Substitutions in a minibinder against a tail fiber assembly protein

Target, a tail fiber assembly protein: MNFREKTKLTEDEQQQASDFGVIFLCDDAGNDWYESQNQFAAETIKVMYAENGVICAISDDVSKLWPLNMSVAEVDSLPDGFLSDGKSWQFVEGVVVERVYTNDELVEQAQLKKTHLLEEATIAISPLERAVKYGMATDEEKAKLEAWERYSVLLSRVDVSKAPDVEWPEKPEE

Starting binder: SRERLQRLYRDQLIYRAGLIAATPPDSPEGKELVRLFKERFNKAKPVMGEKYEDVEVDGLNSEELVRVAKEKLEQ

All structures and binding outcomes here were predicted by computation, and none was measured.

The first variant was R4->L+R7->K, in helix 1 of the binder. R4 had formed salt bridges with target E13 and D32, while R7 had lain against target Y34, with a backbone hydrogen bond to it and a hydrogen bond to target Q37. With R4->L+R7->K, the modelled complex seemed just as tightly bound. L4 and K7 both rested on target Y34 without the polar links, which suggested that those links added little or that the new nonpolar contact offset their loss. The starting design remained the template, the design on which the next variant was built.

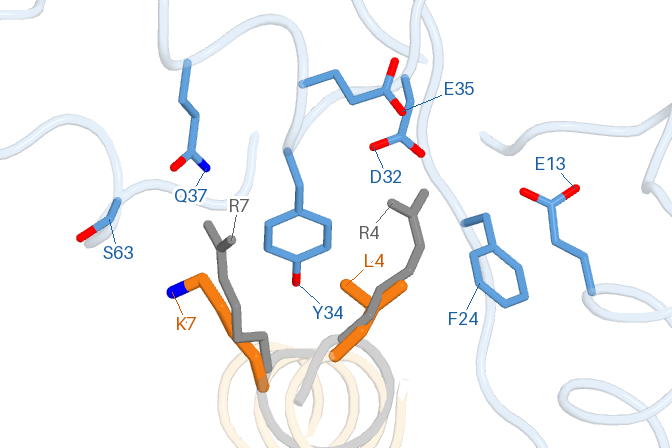
R4->L+R7->K, with old side chains in gray, new ones in orange and target residues, including E13, D32, Y34 and Q37, in blue. Throughout, dashed lines are the polar contacts of just the one model drawn; the text goes by what most predictions agree on, which may be fewer bonds.

E53->A changed a binder loop residue that had no lasting contact with the target. For this binder, the substitution was predicted to be binding-neutral. A53 did not engage the target either, which probably explained why the charge was dispensable. The template kept E53.

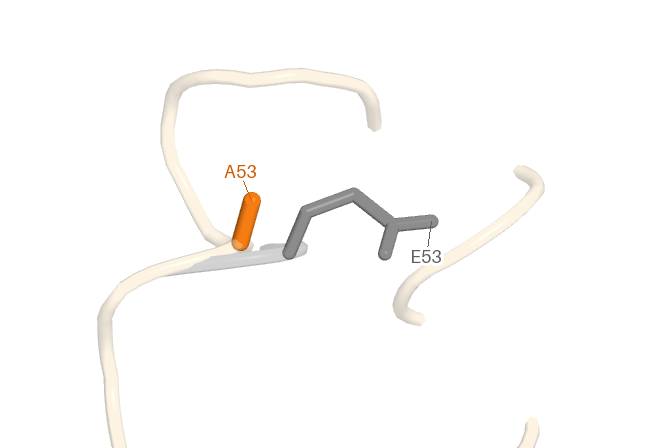
Binder substitution E53->A, with no target residue near enough to draw.

R7->T+Y15->L altered helix 1, where R7 had contacted target Y34 and Q37, and Y15 had leaned on target W66 and L68. The pair seemed to hurt predicted binding severely and was dropped. The variant could not be placed reliably on the target, so its contacts were unknown. Leucine may have covered target W66 less well than an aromatic ring, and the β-branched threonine may have weakened the helix, but the two effects could not be separated.

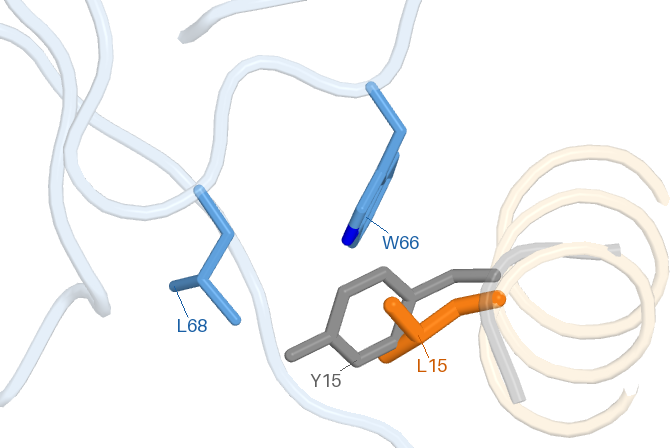
Y15->L near target W66 and L68, with the variant overlaid on the template's pose.

R16->L replaced a helix 1 arginine that had only grazed target G21. Given this substitution, the variant was expected to equal the template in binding. L16 made no persistent contact, and binder L5 lost its contact with target Q16. Both of the old contacts were probably peripheral, and the template was unchanged.

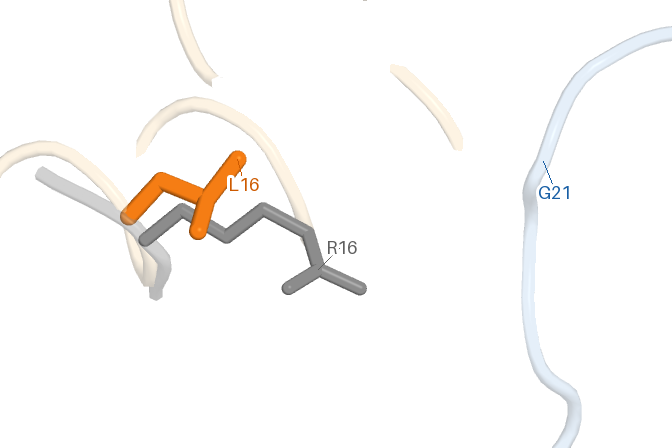
R16->L beside target G21.

L8->G removed a helix 1 side chain that had nestled among target F24, Y34 and W66. With glycine there, binding was predicted to be far poorer, and no dependable bound arrangement emerged. The leucine probably filled a hydrophobic space between the aromatic rings that glycine left empty, and the added backbone flexibility may also have loosened the helix. L8 was retained.

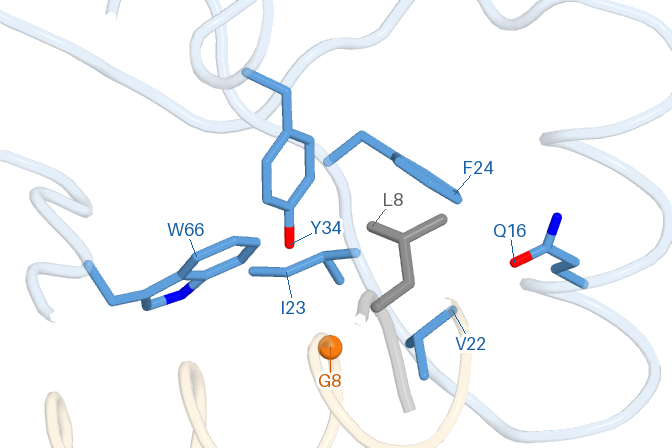
L8->G among target Q16, V22, I23, F24, Y34 and W66.

V47->I enlarged a residue in binder helix 2 that had touched target F20. With V47->I, the computed complex seemed about as tightly bound as before. I47 met the same ring, so the extra carbon apparently added nothing useful to an existing hydrophobic contact. The template kept valine.

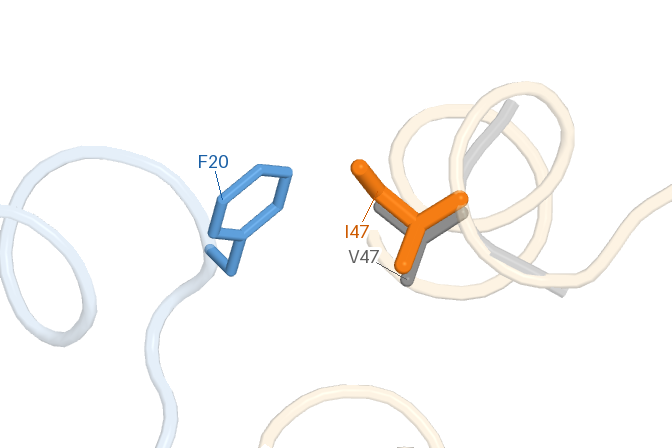
V47->I beside target F20.

Y9->M replaced a helix 1 tyrosine that had lain against target F20 and V22 and hydrogen-bonded to the F20 backbone. For this binder, the substitution was predicted to help binding greatly. M9 kept only the nonpolar contact with target F20, so the contacts alone did not explain the gain. Possibly the flexible methionine fitted this hydrophobic surface more easily than a rigid ring with a hydroxyl to satisfy. This variant became the template.

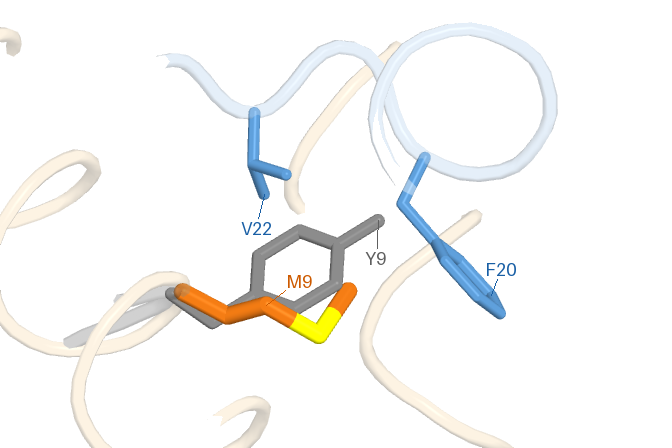
Y9->M beside target F20 and V22.

Q12->N+E53->A combined a shorter amide in helix 1 with the loop substitution tried earlier. Binder Q12 had contacted target V22, I23 and W66 and hydrogen-bonded to the I23 backbone, while binder E53 had no regular partner on the target. Given both substitutions, the variant was expected to surpass the template in binding by a wide margin.

N12 kept the backbone hydrogen bond and the contacts with target V22 and W66, though it no longer packed against I23, and binder A53 stayed unengaged. Elsewhere, binder R4 gained contact with target Y34, binder L8 traded target W66 for V22, binder L5 lost target V22, and binder R16 formed a hydrogen bond to the backbone of target G21. The shorter amide may have let the helix settle differently while holding the same backbone bond. The earlier neutral result for E53->A pointed toward Q12->N as the cause, although it was never tried alone. Both substitutions entered the template.

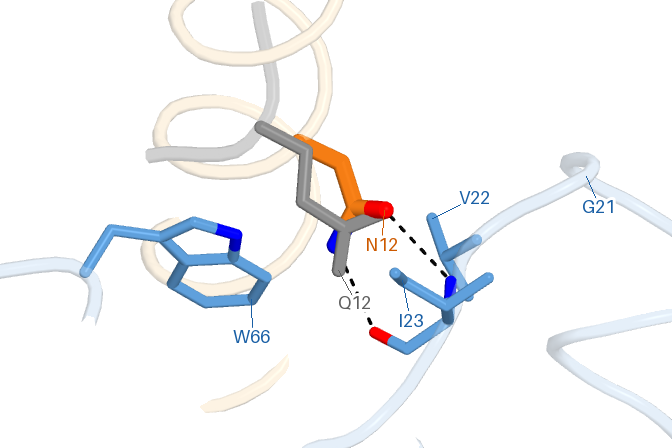
Q12->N among target G21, V22, I23 and W66.

R40->Y changed a helix 2 arginine that had rested on target G21 and hydrogen-bonded to its backbone. The substitution seemed not to matter for predicted binding. Y40 lost the hydrogen bond but lay across target F20 and G21, plausibly an even exchange of polar for nonpolar contact. R40 stayed in the template.

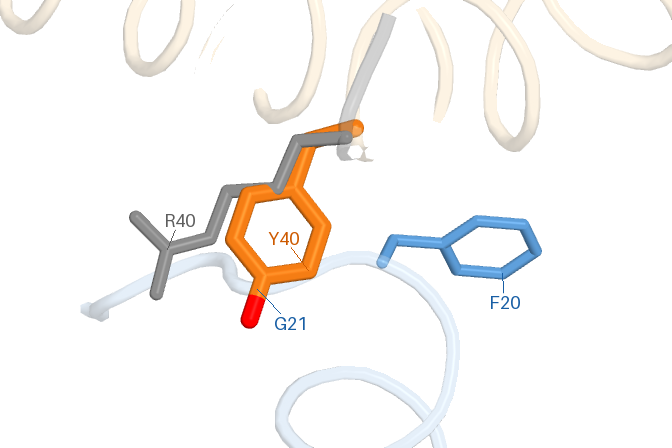
R40->Y beside target F20 and G21.

K51->E reversed the charge of a binder loop residue with no sustained target contact. With this change made, binding was predicted to be comparable. E51 also stayed out of the interface, presumably too far from the target for its charge to count. It was not carried forward.

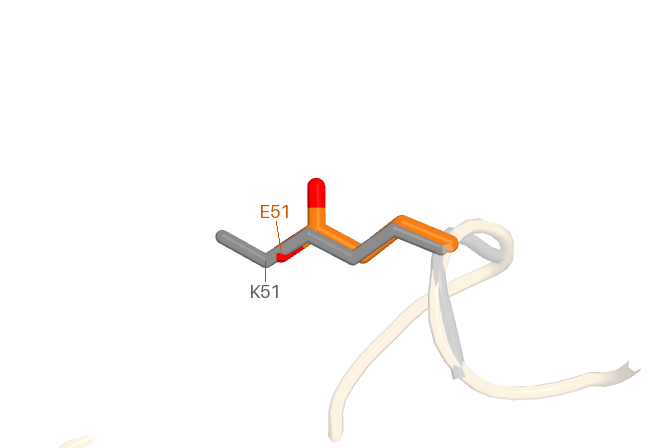
Binder substitution K51->E, with no target residue within drawing distance.

R4->M replaced the helix 1 arginine that, in the current template, formed salt bridges with target D32 and E35 and touched target Y34. With R4->M, the modelled complex seemed no more or less tightly bound. M4 held only the contact with target Y34. As in the first variant, the salt bridges looked dispensable, perhaps because pairing charges barely repays the cost of taking them out of water. The template was unchanged.

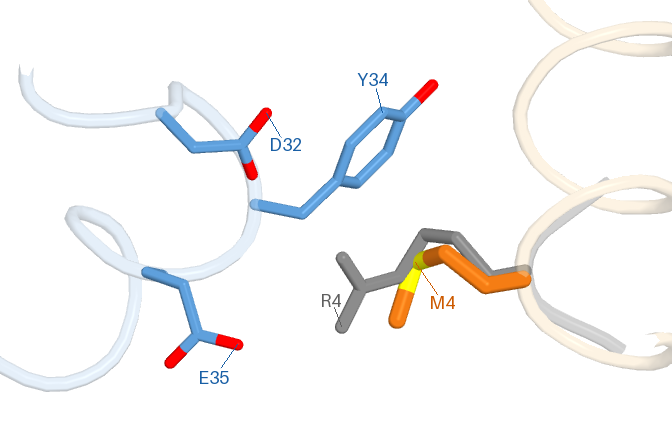
R4->M near target D32, Y34 and E35.

L8->R+R16->Y altered helix 1, where L8 had sat against target V22, F24 and Y34, and R16 had hydrogen-bonded to the backbone of target G21. For this binder, the pair was predicted to hinder binding. R8 kept the leucine's neighbours and formed a salt bridge with target D32, while binder R4 lost its own bridge to that residue. Y16 only brushed target G21 and I23. A charge in a hydrophobic site, the lost backbone hydrogen bond, or both could have been responsible. Neither substitution was kept.

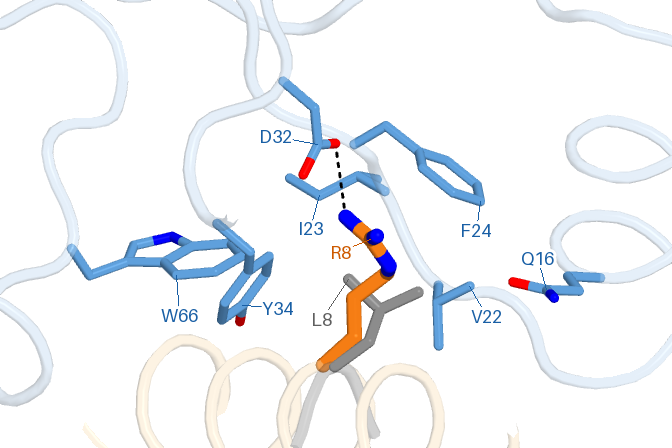
L8->R among target residues including V22, F24, D32 and Y34.

A44->G removed a methyl group in helix 2 that had made only glancing contact with target F20. The substitution seemed to hurt computed binding badly. G44 had no lasting target contact, but so small a loss hardly accounted for the outcome. Glycine favors helices much less than alanine does, so it may have unsettled helix 2 or its fit within the binder. A44 was retained.

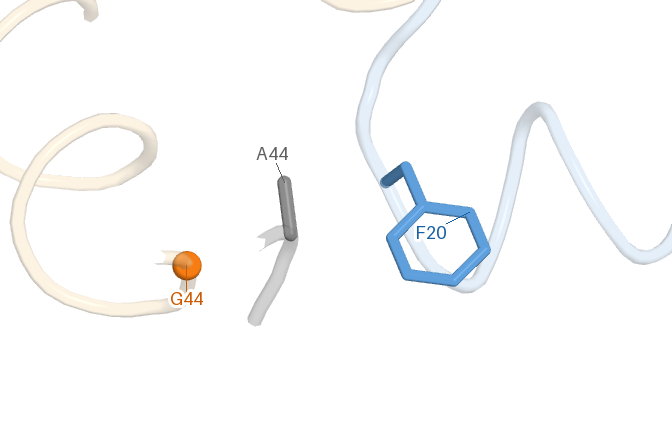
A44->G beside target F20.

A44->M put a longer side chain in place of the same alanine at the edge of target F20. Given A44->M, the variant was expected to match the template in binding. M44 made fuller contact with F20, but binder L5 lost that ring and binder R40 no longer lay against target G21, so gains and losses may have cancelled. Taken with the glycine result, this suggested that the position needed a helix-forming residue more than a large contact. The template kept alanine.

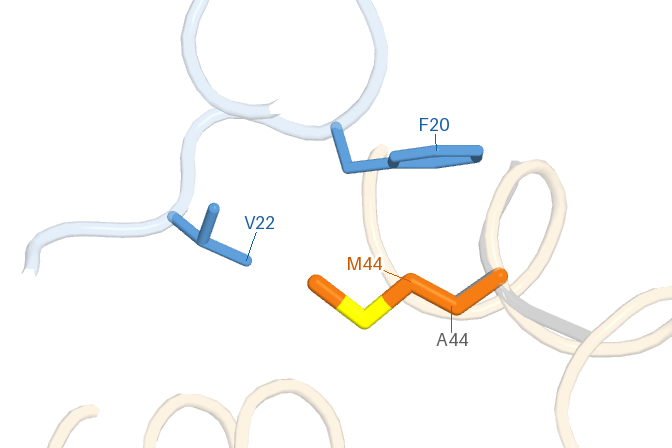
A44->M beside target F20 and V22.

R4->K preserved the positive charge of the binder residue that had paired with target D32 and E35 and touched target Y34. With lysine there, predicted binding was comparable. K4 retained only the salt bridge to target E35, a further sign that no particular contact from this position was essential. R4 remained in the template.

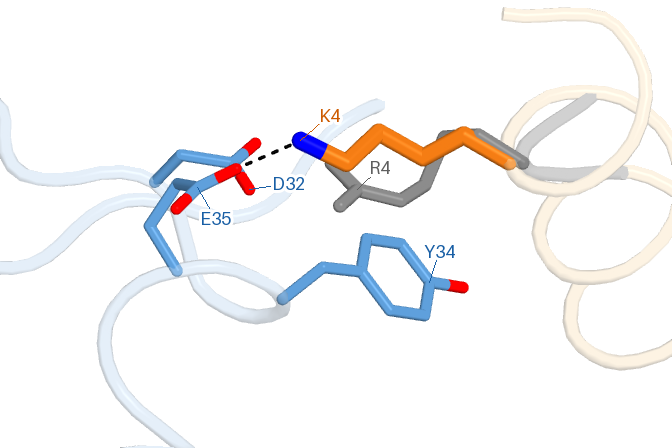
R4->K near target D32, Y34 and E35.

L19->V shortened a helix 1 residue that had made no consistent contact with the target. With L19->V, the predicted complex seemed just as tightly bound. V19 likewise stayed off the target, and binder R40 lost its packing against target G21 at no evident cost. The position probably lay outside the binding surface, and the substitution was not adopted.

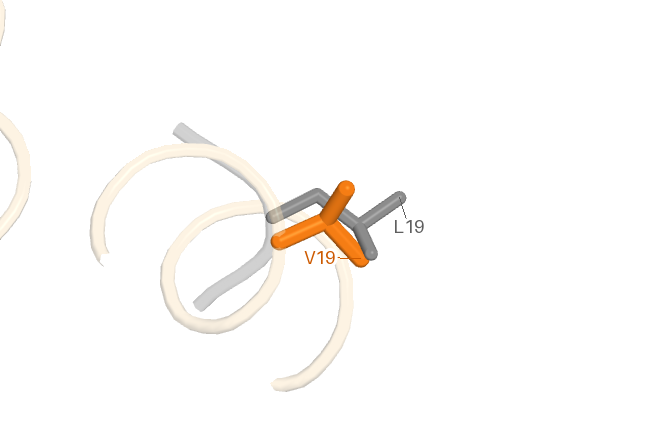
Binder substitution L19->V, with no target residue close enough to show.

The best design overall carried Y9->M+Q12->N+E53->A. It was predicted to bind far better than the starting binder, and its interface was modelled with confidence.

Final binder: SRERLQRLMRDNLIYRAGLIAATPPDSPEGKELVRLFKERFNKAKPVMGEKYADVEVDGLNSEELVRVAKEKLEQ

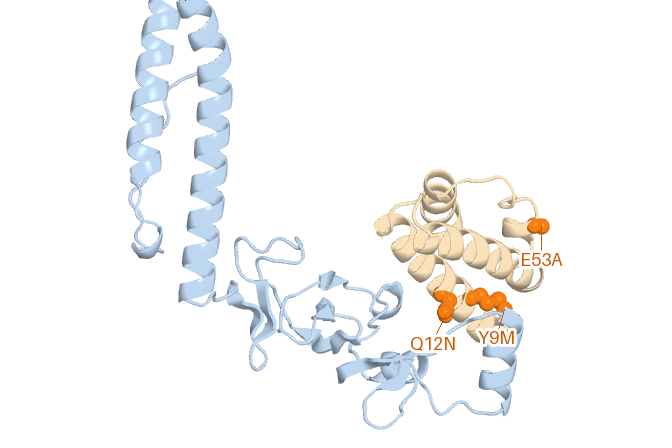
The whole final complex, with the target in pale blue, the binder in pale orange and the side chains that differ from the start as orange spheres.

The predictions favored a binder that laid helix 1 along the target's hydrophobic surface of F20, V22, F24, Y34, W66 and L68. Leucine suited binder position 8, against target V22, F24 and Y34, and methionine suited position 9 far better than tyrosine, against target F20. At binder position 12, the favored design had asparagine, introduced along with E53->A, hydrogen-bonding to the backbone of target I23. Binder Y15 covered target W66 and L68. Binder L5 touched target Q16 and F20, and binder D11 hydrogen-bonded to target Y34 and touched W66, but neither position was varied. Helix 2 bordered target F20 and G21, accepting arginine or tyrosine at position 40, alanine or methionine at 44, and valine or isoleucine at 47.

The predictions disfavored glycine at binder positions 8 and 44, as well as the pairs R7->T+Y15->L and L8->R+R16->Y. They were largely indifferent to salt bridges from binder position 4 and to the charge changes tried singly in the loop. Overall, they favored well-fitted nonpolar side chains and hydrogen bonds to the target backbone at G21 and I23, presented on stable helices.